Side-chain swaps in an antibody Fv modelled against a TfoX/Sxy family protein

The surface covered by the binder was a patch of strands and loops bearing aromatic, methionine and arginine side chains. It belonged to a TfoX/Sxy family protein from Algiphilus sp., possibly represented here by a single domain. All structures and binding effects were predicted by computer, and none was measured in a laboratory.

Target sequence: MNADLQFAQLVADQLSEWAPIRPRRMFGGVGLFREGRMFALVYDGALYFKCNAQNAAAFDAVQAPAFCYHRQGRTIALSYRQAPEAAIDDADDLRGWADHAWRAALSKSHDTN

Starting design: VH: QVQLVQSGAEVRKPGASVKVSCKASGDTSSSRVFSWVRQAPGQGLEWMGGIIFYLGFANYAQAFQGRVTITANESTSTAYMELSSLRSEDTAIYYCARYDLELEGYLYWGAGTLVTVSS VL: DIQMTQSPSTLSASIGDRVTITCRASEGIDEQLAWYQQKPGKAPKLLIYKASNLLSGAPSRFSGSGSGTDFTLTISSLQPDDFATYYCQQSESIRYTFGGGTKLEIK

Co-folded model of the target and the binder:
């Protein structure tokens, strides 16, 4: 049906040995939730993981793009970075990225803009 | 049991701005999704926009782009809606509503805030 | 934005009647549709979610059906408490929209 929801479900299935993951549709995208907390999102065919200061270097090392959207003529970058393509094909690698995103999601919402 | 408490009625002149608040109590979800829906006298419901508290992502209906700002304070569980450049047709009841991600619908609603715009 | 067209805008019916209200989306929304009931001076109440699921505690005489673009809310045997305005709302796209509403009046 919805391609992003199907992709999010695939990701959740790949992560099933790490934790129960619940995809939820909202505002035209799909959030990925563990224990009621969002740590990743799927939008327009791409998977994005929550980042913070602790995991940013890993995403920078693979030049992962930030999730951006346009609002009122401006581009707004969220603290989510695209998962490396190779990670999507490797469940152990994907779990590693997901764990870093989960730890970022557990940290307080301190915006260090 | 989520309860949404909105700020009191407002009266404004055309061209002014108004900011309405919505405090959620009993809502322990870290992924709260709130929206603002208005209803002019004798008219239907109009979705204005929404915000995901944790993400800080705010999204607005086309008709309100450039005039509405929706924000949230996660520590106080409070959402805000500010509407600028007010006109008489902005006279309405402004509802906040909490979106349930599992049901995919607005399960909890505030009682509404009447905003009157008159000269 | 996805436009939601409700019909009829006003419906007069008698207690005991079977009532049908329709909602049409300008493009496909799968089952991403909710129905709300609103009484004068009150906030809307969620009634049906994901097109066909009755919210727990809502009367069993209410049902919803449809997918894609065409949706129906049905009241099998109208009761006095059912006179209200009904709204559909889509949650498929980035920006949500409500239908124009159907006011259900006593005949």
């Amino acid at each position: 049906m919805n391609a992003d929801l199907q992709f999010a479900q695939l990701v959740a299935d790949q992560l099933s040995e790490w934790a129960p993951i619940r995809p939820r549709r909202m505002f035209g995208g799909v959030g990925l939730f563990r224990e009621g907390r969002m740590f990743a999102l799927v939008y327009d065919g791409a998977l994005y993981f929550k980042c913070n200061a602790q995991n940013a270097a890993a995403f920078d090392a693979v030049q992962a793009p930030a999730f951006c959207y346009h609002r009122q003529g401006r581009t707004i970058a969220l603290s989510y970075r695209q998962a490396p393509e190779a990670a999507i094909d490797d469940a152990d690698d994907l779990r590693g990225w997901a764990d870093h995103a989960w730890r970022a999601a557990l940290s307080k919402s301190h915006d260090t803009n | 049991q989520v309860q949404l408490v909105q700020s009191g009625a407002e009266v404004r002149k055309p061209g002014a701005s108004v900011k309405v608040s919505c405090k959620a109590s009993g809502d322990t979800s870290s992924s709260r999704v709130f929206s603002w829906v208005r209803q002019a006298p004798g008219q239907g419901l109009e979705w204005m926009g929404g915000i995901i508290f944790y993400l800080g992502f705010a999204n607005y209906a086309q008709a309100f782009q450039g005039r509405v700002t929706i924000t949230a304070n996660e520590s106080t569980s409070t959402a805000y809606m500010e509407l600028s450049s007010l006109r008489s047709e902005d006279t309405a009841i402004y509802y906040c509503a909490r979106y349930d991600l599992e049901l995919e619908g607005y399960l909890y609603w505030g009682a509404g805030t009447l905003v009157t715009v008159s000269s | 934005d996805i436009q939601m067209t409700q019909s009829p805008s006003t419906l007069s019916a008698s207690i005991g009647d079977r009532v049908t209200i329709t909602c049409r989306a300008s493009e496909g929304i799968d089952e991403q549709l909710a129905w709300y009931q609103q009484k004068p001076g009150k906030a809307p109440k969620l009634l049906i979610y994901k097109a066909s699921n009755l919210l727990s505690g809502a009367p069993s005489r209410f049902s919803g059906s449809g997918s894609g673009t065409d949706f129906t809310l049905t009241i099998s045997s109208l009761q006095p408490d059912d006179f209200a305005t009904y709204y559909c709302q889509q949650s498929e796209s980035i920006r949500y929209t409500f239908g124009g509403g159907t006011k259900l009046e006593i005949k």

Residues were numbered sequentially along each chain, not by an antibody convention. Each variant was made from, and compared with, the working design, the best found up to that point.

(1) Proline was put in place of heavy-chain Ser30, a CDR-H1 residue hydrogen-bonded to the backbone of target Gly36. With this swap, predicted affinity stayed about where it was, and serine was retained. The proline ring rested against target Gly36 and Arg37, perhaps offsetting the lost bond.

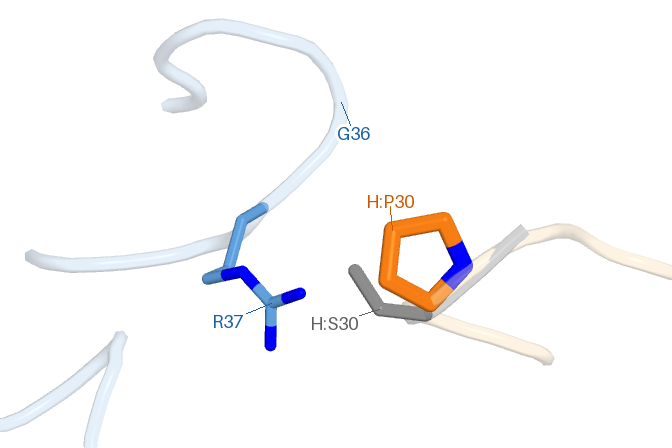
Proline (orange) in place of heavy-chain Ser30 (gray), with target Gly36 and Arg37 (blue). Here and below, any dashes link polar atoms that lie close in one sampled model; the description keeps to bonds found in a majority of the models.

(2) Tyrosine was put in place of heavy-chain Phe57, which lay in CDR-H2 against target Phe27, Tyr69 and Leu78. Once modified, the binder was predicted to bind more loosely, so phenylalanine stayed. Tyrosine still met the aromatic residues but lost Leu78, suggesting that its hydroxyl suited this hydrophobic spot poorly. New light-chain contacts with target Asn2 and Tyr43 evidently did not compensate.

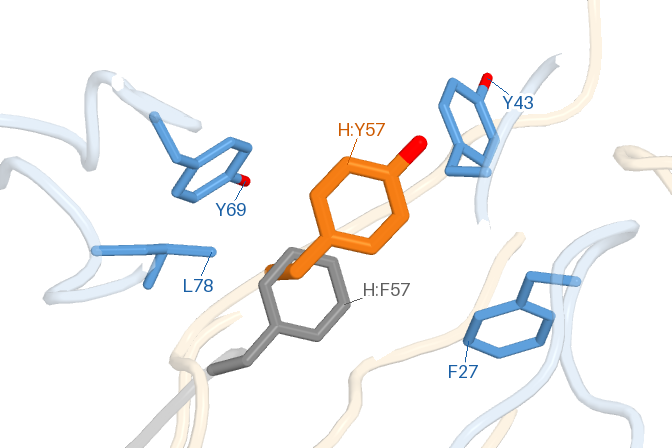
Tyrosine in place of heavy-chain Phe57, with target Phe27, Tyr69 and Leu78.

(3) Glycine was put in place of heavy-chain Leu101, a CDR-H3 residue nestled against target Arg24, Met26 and Phe33. This binder was expected to bind far less avidly than the working design and was discarded. No reliable bound arrangement emerged. Removing the side chain probably left a hydrophobic gap and may have loosened the loop.

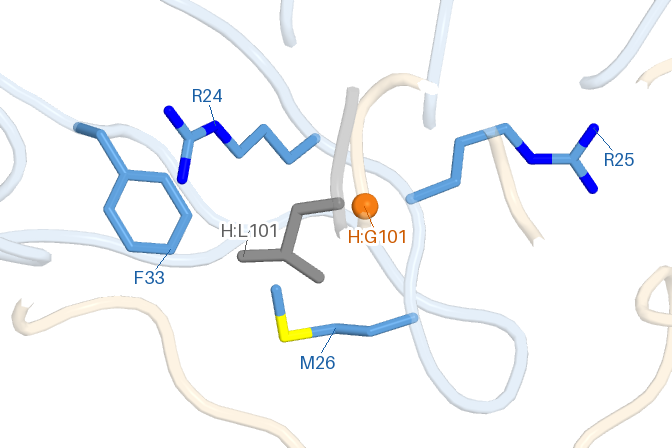
Glycine in place of heavy-chain Leu101, with target Arg24, Met26 and Phe33.

(4) Phenylalanine was put in place of heavy-chain Ile51, which only grazed target Phe27 from CDR-H2. Given this swap, the model anticipated essentially unaltered binding, and isoleucine was kept. The ring met target Thr112, and gains elsewhere included a salt bridge from light-chain Asp30 to target Arg25, while heavy-chain Ser30 lost its hydrogen bond. These shifts may have cancelled out.

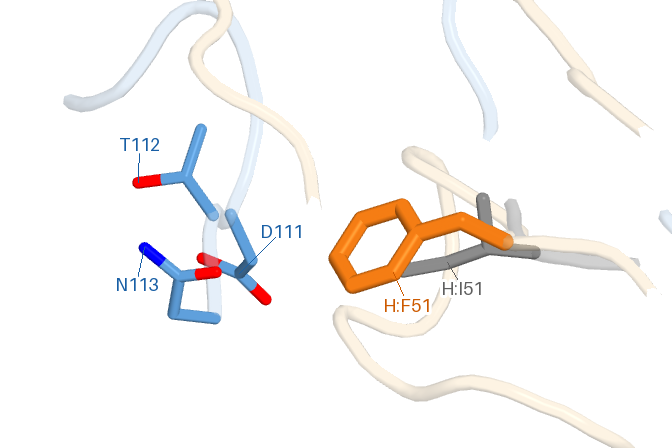
Phenylalanine in place of heavy-chain Ile51, with target Asp111, Thr112 and Asn113.

(5) Glutamine was put in place of heavy-chain Tyr99, a CDR-H3 residue in marginal contact with target Arg25. Predicted affinity fell, and the swap was dropped. Glutamine was equally remote from Arg25; elsewhere, heavy-chain Ser30 lost its hydrogen bond and light-chain Glu92 gained one to target Asn2. The contacts offered no clear explanation, though the ring may have supported the loop.

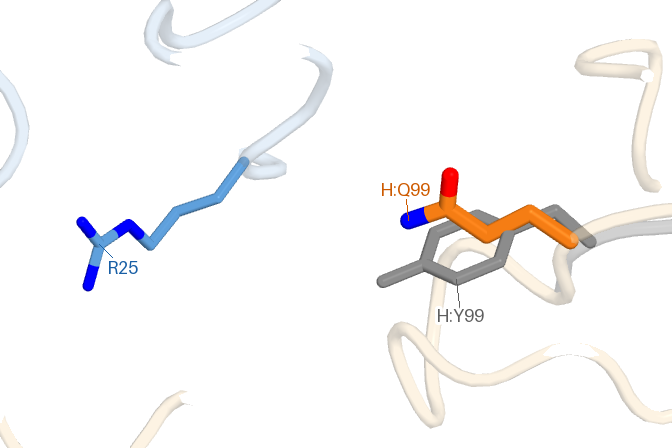
Glutamine in place of heavy-chain Tyr99, with target Arg25.

(6) Leucine was put in place of light-chain Tyr96, which reached from CDR-L3 to lie against target Phe27 and hydrogen-bond to its backbone. The computed outcome for target engagement was a large loss, and tyrosine remained. The complex could not be modelled with confidence, plausibly because leucine offered neither an aromatic face nor a hydroxyl.

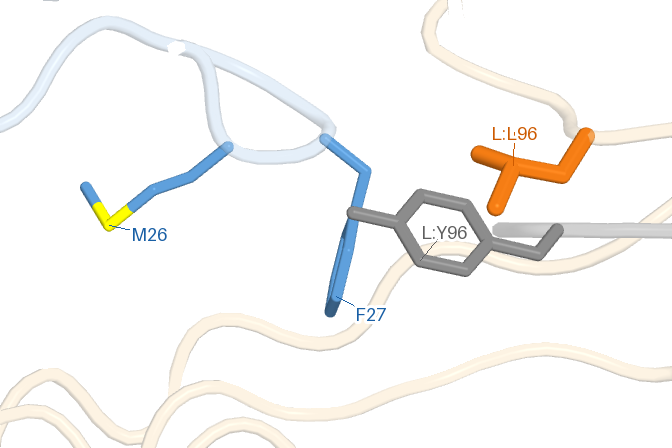
Leucine in place of light-chain Tyr96, with target Met26 and Phe27.

(7) Methionine was put in place of light-chain Ile94, another CDR-L3 residue touching target Phe27. With methionine, predicted affinity barely moved, and the working design stood. The longer side chain preserved the Phe27 contact and reached target Tyr43, suggesting that either hydrophobic residue could serve here.

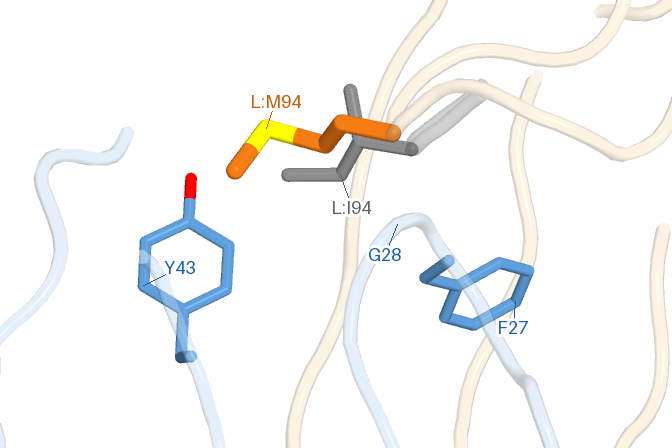
Methionine in place of light-chain Ile94, with target Phe27 and Tyr43.

(8) Valine was put in place of light-chain Tyr96, the partner of target Phe27 and its backbone. Once valine was installed, modelled binding became far looser, and the variant was set aside. As with leucine, no dependable complex was obtained. Aliphatic bulk seemed insufficient, although these swaps did not separate the ring's contribution from the hydroxyl's.

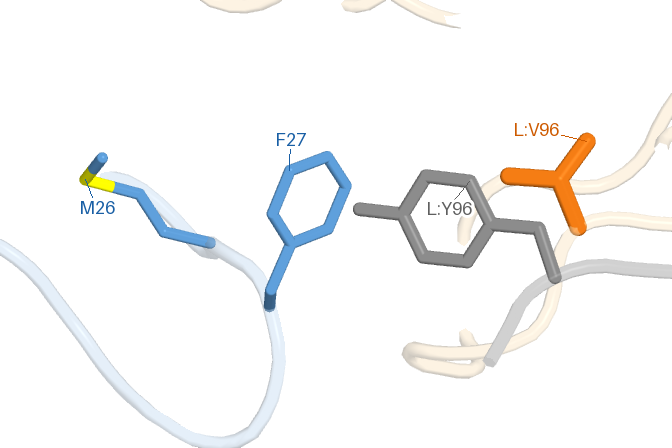
Valine in place of light-chain Tyr96, with target Met26 and Phe27.

(9) Valine was put in place of heavy-chain Ser31, which sat in CDR-H1 against target Phe33. This binder was expected to bind more avidly and became the working design. Valine met the same ring, probably matching it better than a polar serine. Heavy-chain Trp47 also reached target Phe27, and heavy-chain Tyr54 and light-chain Asp30 bonded to the backbones of target Met38 and Asn2, respectively. Heavy-chain Glu102 lost its packing against target Arg24.

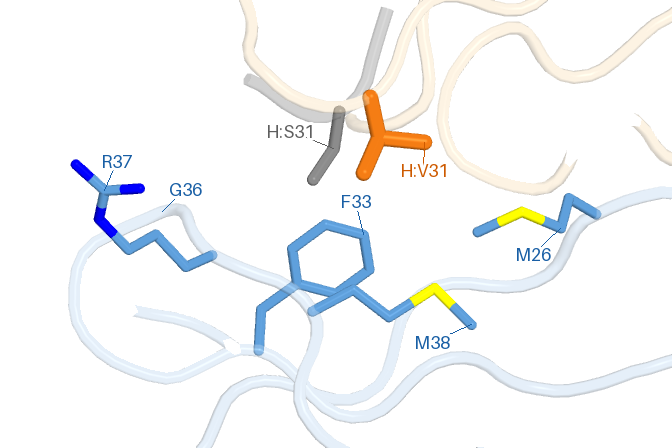
Valine in place of heavy-chain Ser31, with target Met26, Phe33 and Met38.

(10) Threonine was put in place of light-chain Asp30, a CDR-L1 residue that touched target Met1 and hydrogen-bonded to the backbone of target Asn2. Given threonine, the model expected much the same binding, so aspartate stayed. Threonine gave up those contacts and merely brushed target Arg25, implying that the target's amino terminus contributed little.

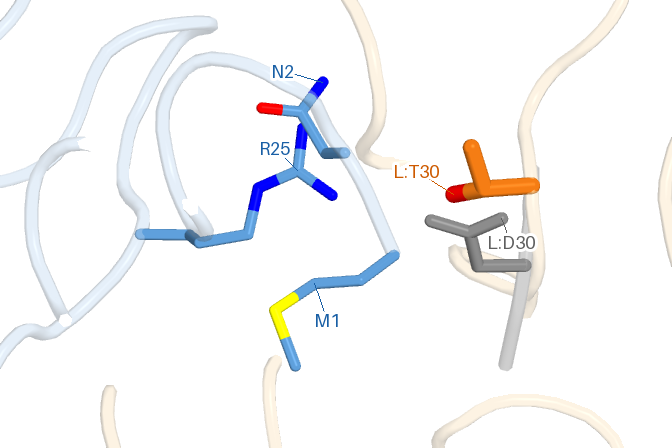
Threonine in place of light-chain Asp30, with target Met1, Asn2 and Arg25.

(11) Asparagine was put in place of the same light-chain Asp30, beside target Met1 and Asn2. Predicted affinity held roughly steady, and the swap was not kept. Asparagine lay against Met1 and bonded to its backbone, while target Arg25 gained partners, including heavy-chain Glu104. A negative charge at this position appeared dispensable.

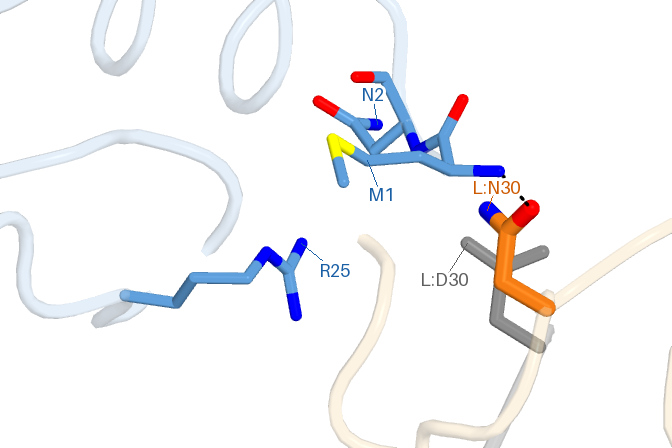
Asparagine in place of light-chain Asp30, with target Met1, Asn2 and Arg25.

(12) Valine was put in place of heavy-chain Leu101, which lay against target Arg24, Met26 and Phe33. The predicted outcome for engagement was a severe loss, and leucine was retained. Valine scarcely reached Arg24 and Met26 and missed Phe33, while contacts elsewhere with target Phe27 and Asn2 lapsed. Together with the glycine variant, this suggested that the site needed leucine's reach as well as its hydrophobicity.

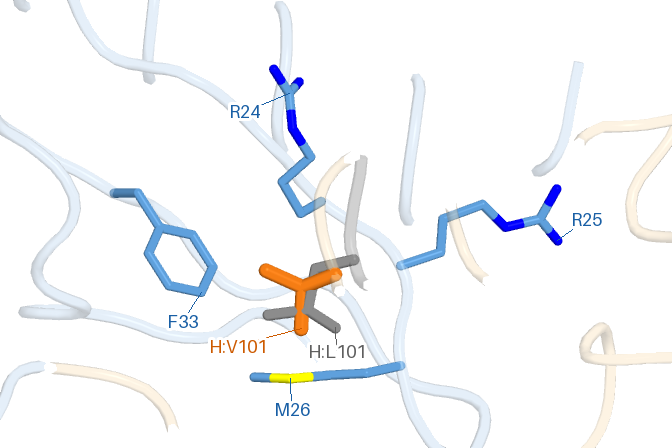
Valine in place of heavy-chain Leu101, with target Arg24, Met26 and Phe33.

(13) Serine was put in place of heavy-chain Ala58, a CDR-H2 residue that touched target Arg71 and bonded through its backbone to target Tyr69. With serine, predicted affinity rose, and the swap joined heavy-chain Val31 in the working design. The backbone bond persisted and serine hydrogen-bonded to Arg71, the likely source of the gain, although heavy-chain Leu101 lost touch with target Phe33.

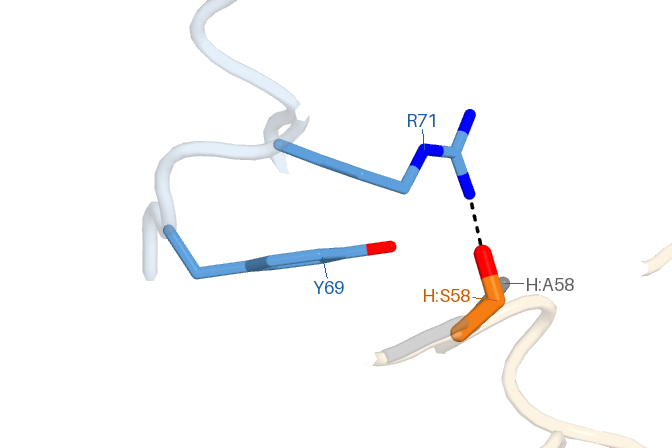
Serine in place of heavy-chain Ala58, with target Tyr69 and Arg71.

(14) Proline was again put in place of heavy-chain Ser30, still bonded to the backbone of target Gly36. Once altered, the binder was predicted to bind much as before, and serine stayed. Proline again lay against target Gly36 and Arg37, and heavy-chain Leu101 regained target Phe33. The neighbouring Val31 had apparently not changed this position's tolerance.

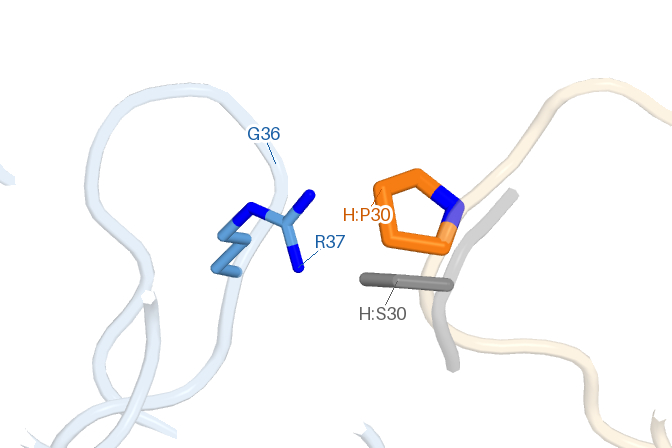
Proline in place of heavy-chain Ser30, with target Gly36 and Arg37.

(15) Glutamate was put in place of heavy-chain Ile52, which pressed from CDR-H2 against target Met26 and Phe27. This binder was expected to bind far less avidly than the working design and was abandoned. The model found no convincing bound arrangement, probably because burying a carboxylate against nonpolar side chains was costly.

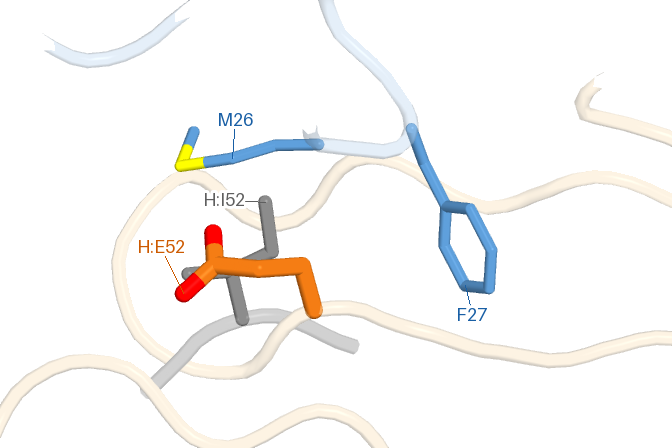
Glutamate in place of heavy-chain Ile52, with target Met26 and Phe27.

(16) Alanine was put in place of light-chain Glu92, a CDR-L3 residue that hydrogen-bonded to target Asn2 and formed a salt bridge with target Arg25. Given alanine, the model expected improved binding, and the swap was carried forward. Alanine only skimmed target Gly28. Heavy-chain Gln65 and Ser58 gained hydrogen bonds to target Gln72 and Arg71, respectively, while heavy-chain Tyr54 lost contacts. The cause was uncertain, but the binder may have settled differently, with heavy-chain Glu104 and light-chain Glu31 now pairing with Arg25.

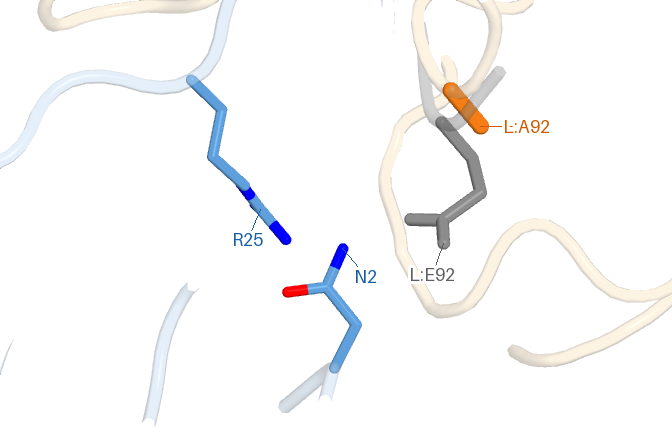
Alanine in place of light-chain Glu92, with target Asn2 and Arg25.

The best design overall combined heavy-chain Val31 and Ser58 with light-chain Ala92. It was predicted to bind far better than the starting design, with a confidently modelled interface.

Final design: VH: QVQLVQSGAEVRKPGASVKVSCKASGDTSSVRVFSWVRQAPGQGLEWMGGIIFYLGFSNYAQAFQGRVTITANESTSTAYMELSSLRSEDTAIYYCARYDLELEGYLYWGAGTLVTVSS VL: DIQMTQSPSTLSASIGDRVTITCRASEGIDEQLAWYQQKPGKAPKLLIYKASNLLSGAPSRFSGSGSGTDFTLTISSLQPDDFATYYCQQSASIRYTFGGGTKLEIK

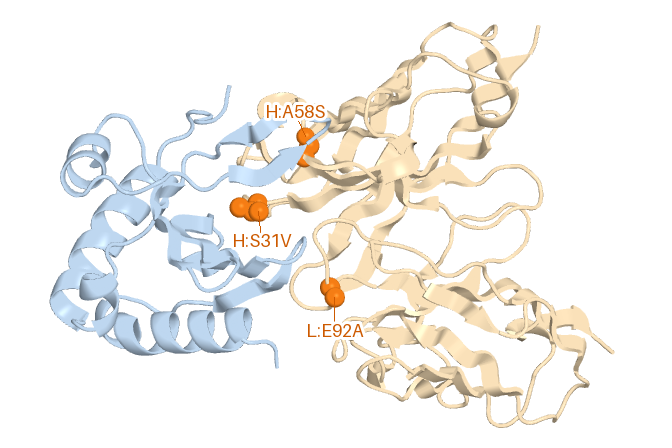
The final complex, with the target in pale blue, the binder in pale orange and side chains differing from the start as orange spheres.

The predictions favored a hydrophobic centre built around target Met26, Phe27 and Phe33. It was best served by nonpolar isoleucine at heavy-chain 52, phenylalanine at heavy-chain 57, a full-length leucine at heavy-chain 101 and tyrosine at light-chain 96, which supplied both packing and a hydrogen bond. At the margins, the predictions favored valine at heavy-chain 31 against target Phe33, serine at heavy-chain 58 beside target Arg71, and alanine over glutamate at light-chain 92, with other acidic residues meeting target Arg25. Heavy-chain 30 and 51 and light-chain 30 and 94 tolerated the swaps tried. The changes to avoid, by these predictions, were charge at heavy-chain 52, a hydroxyl at heavy-chain 57, shortening of heavy-chain Leu101, and loss of the tyrosines at light-chain 96 and heavy-chain 99.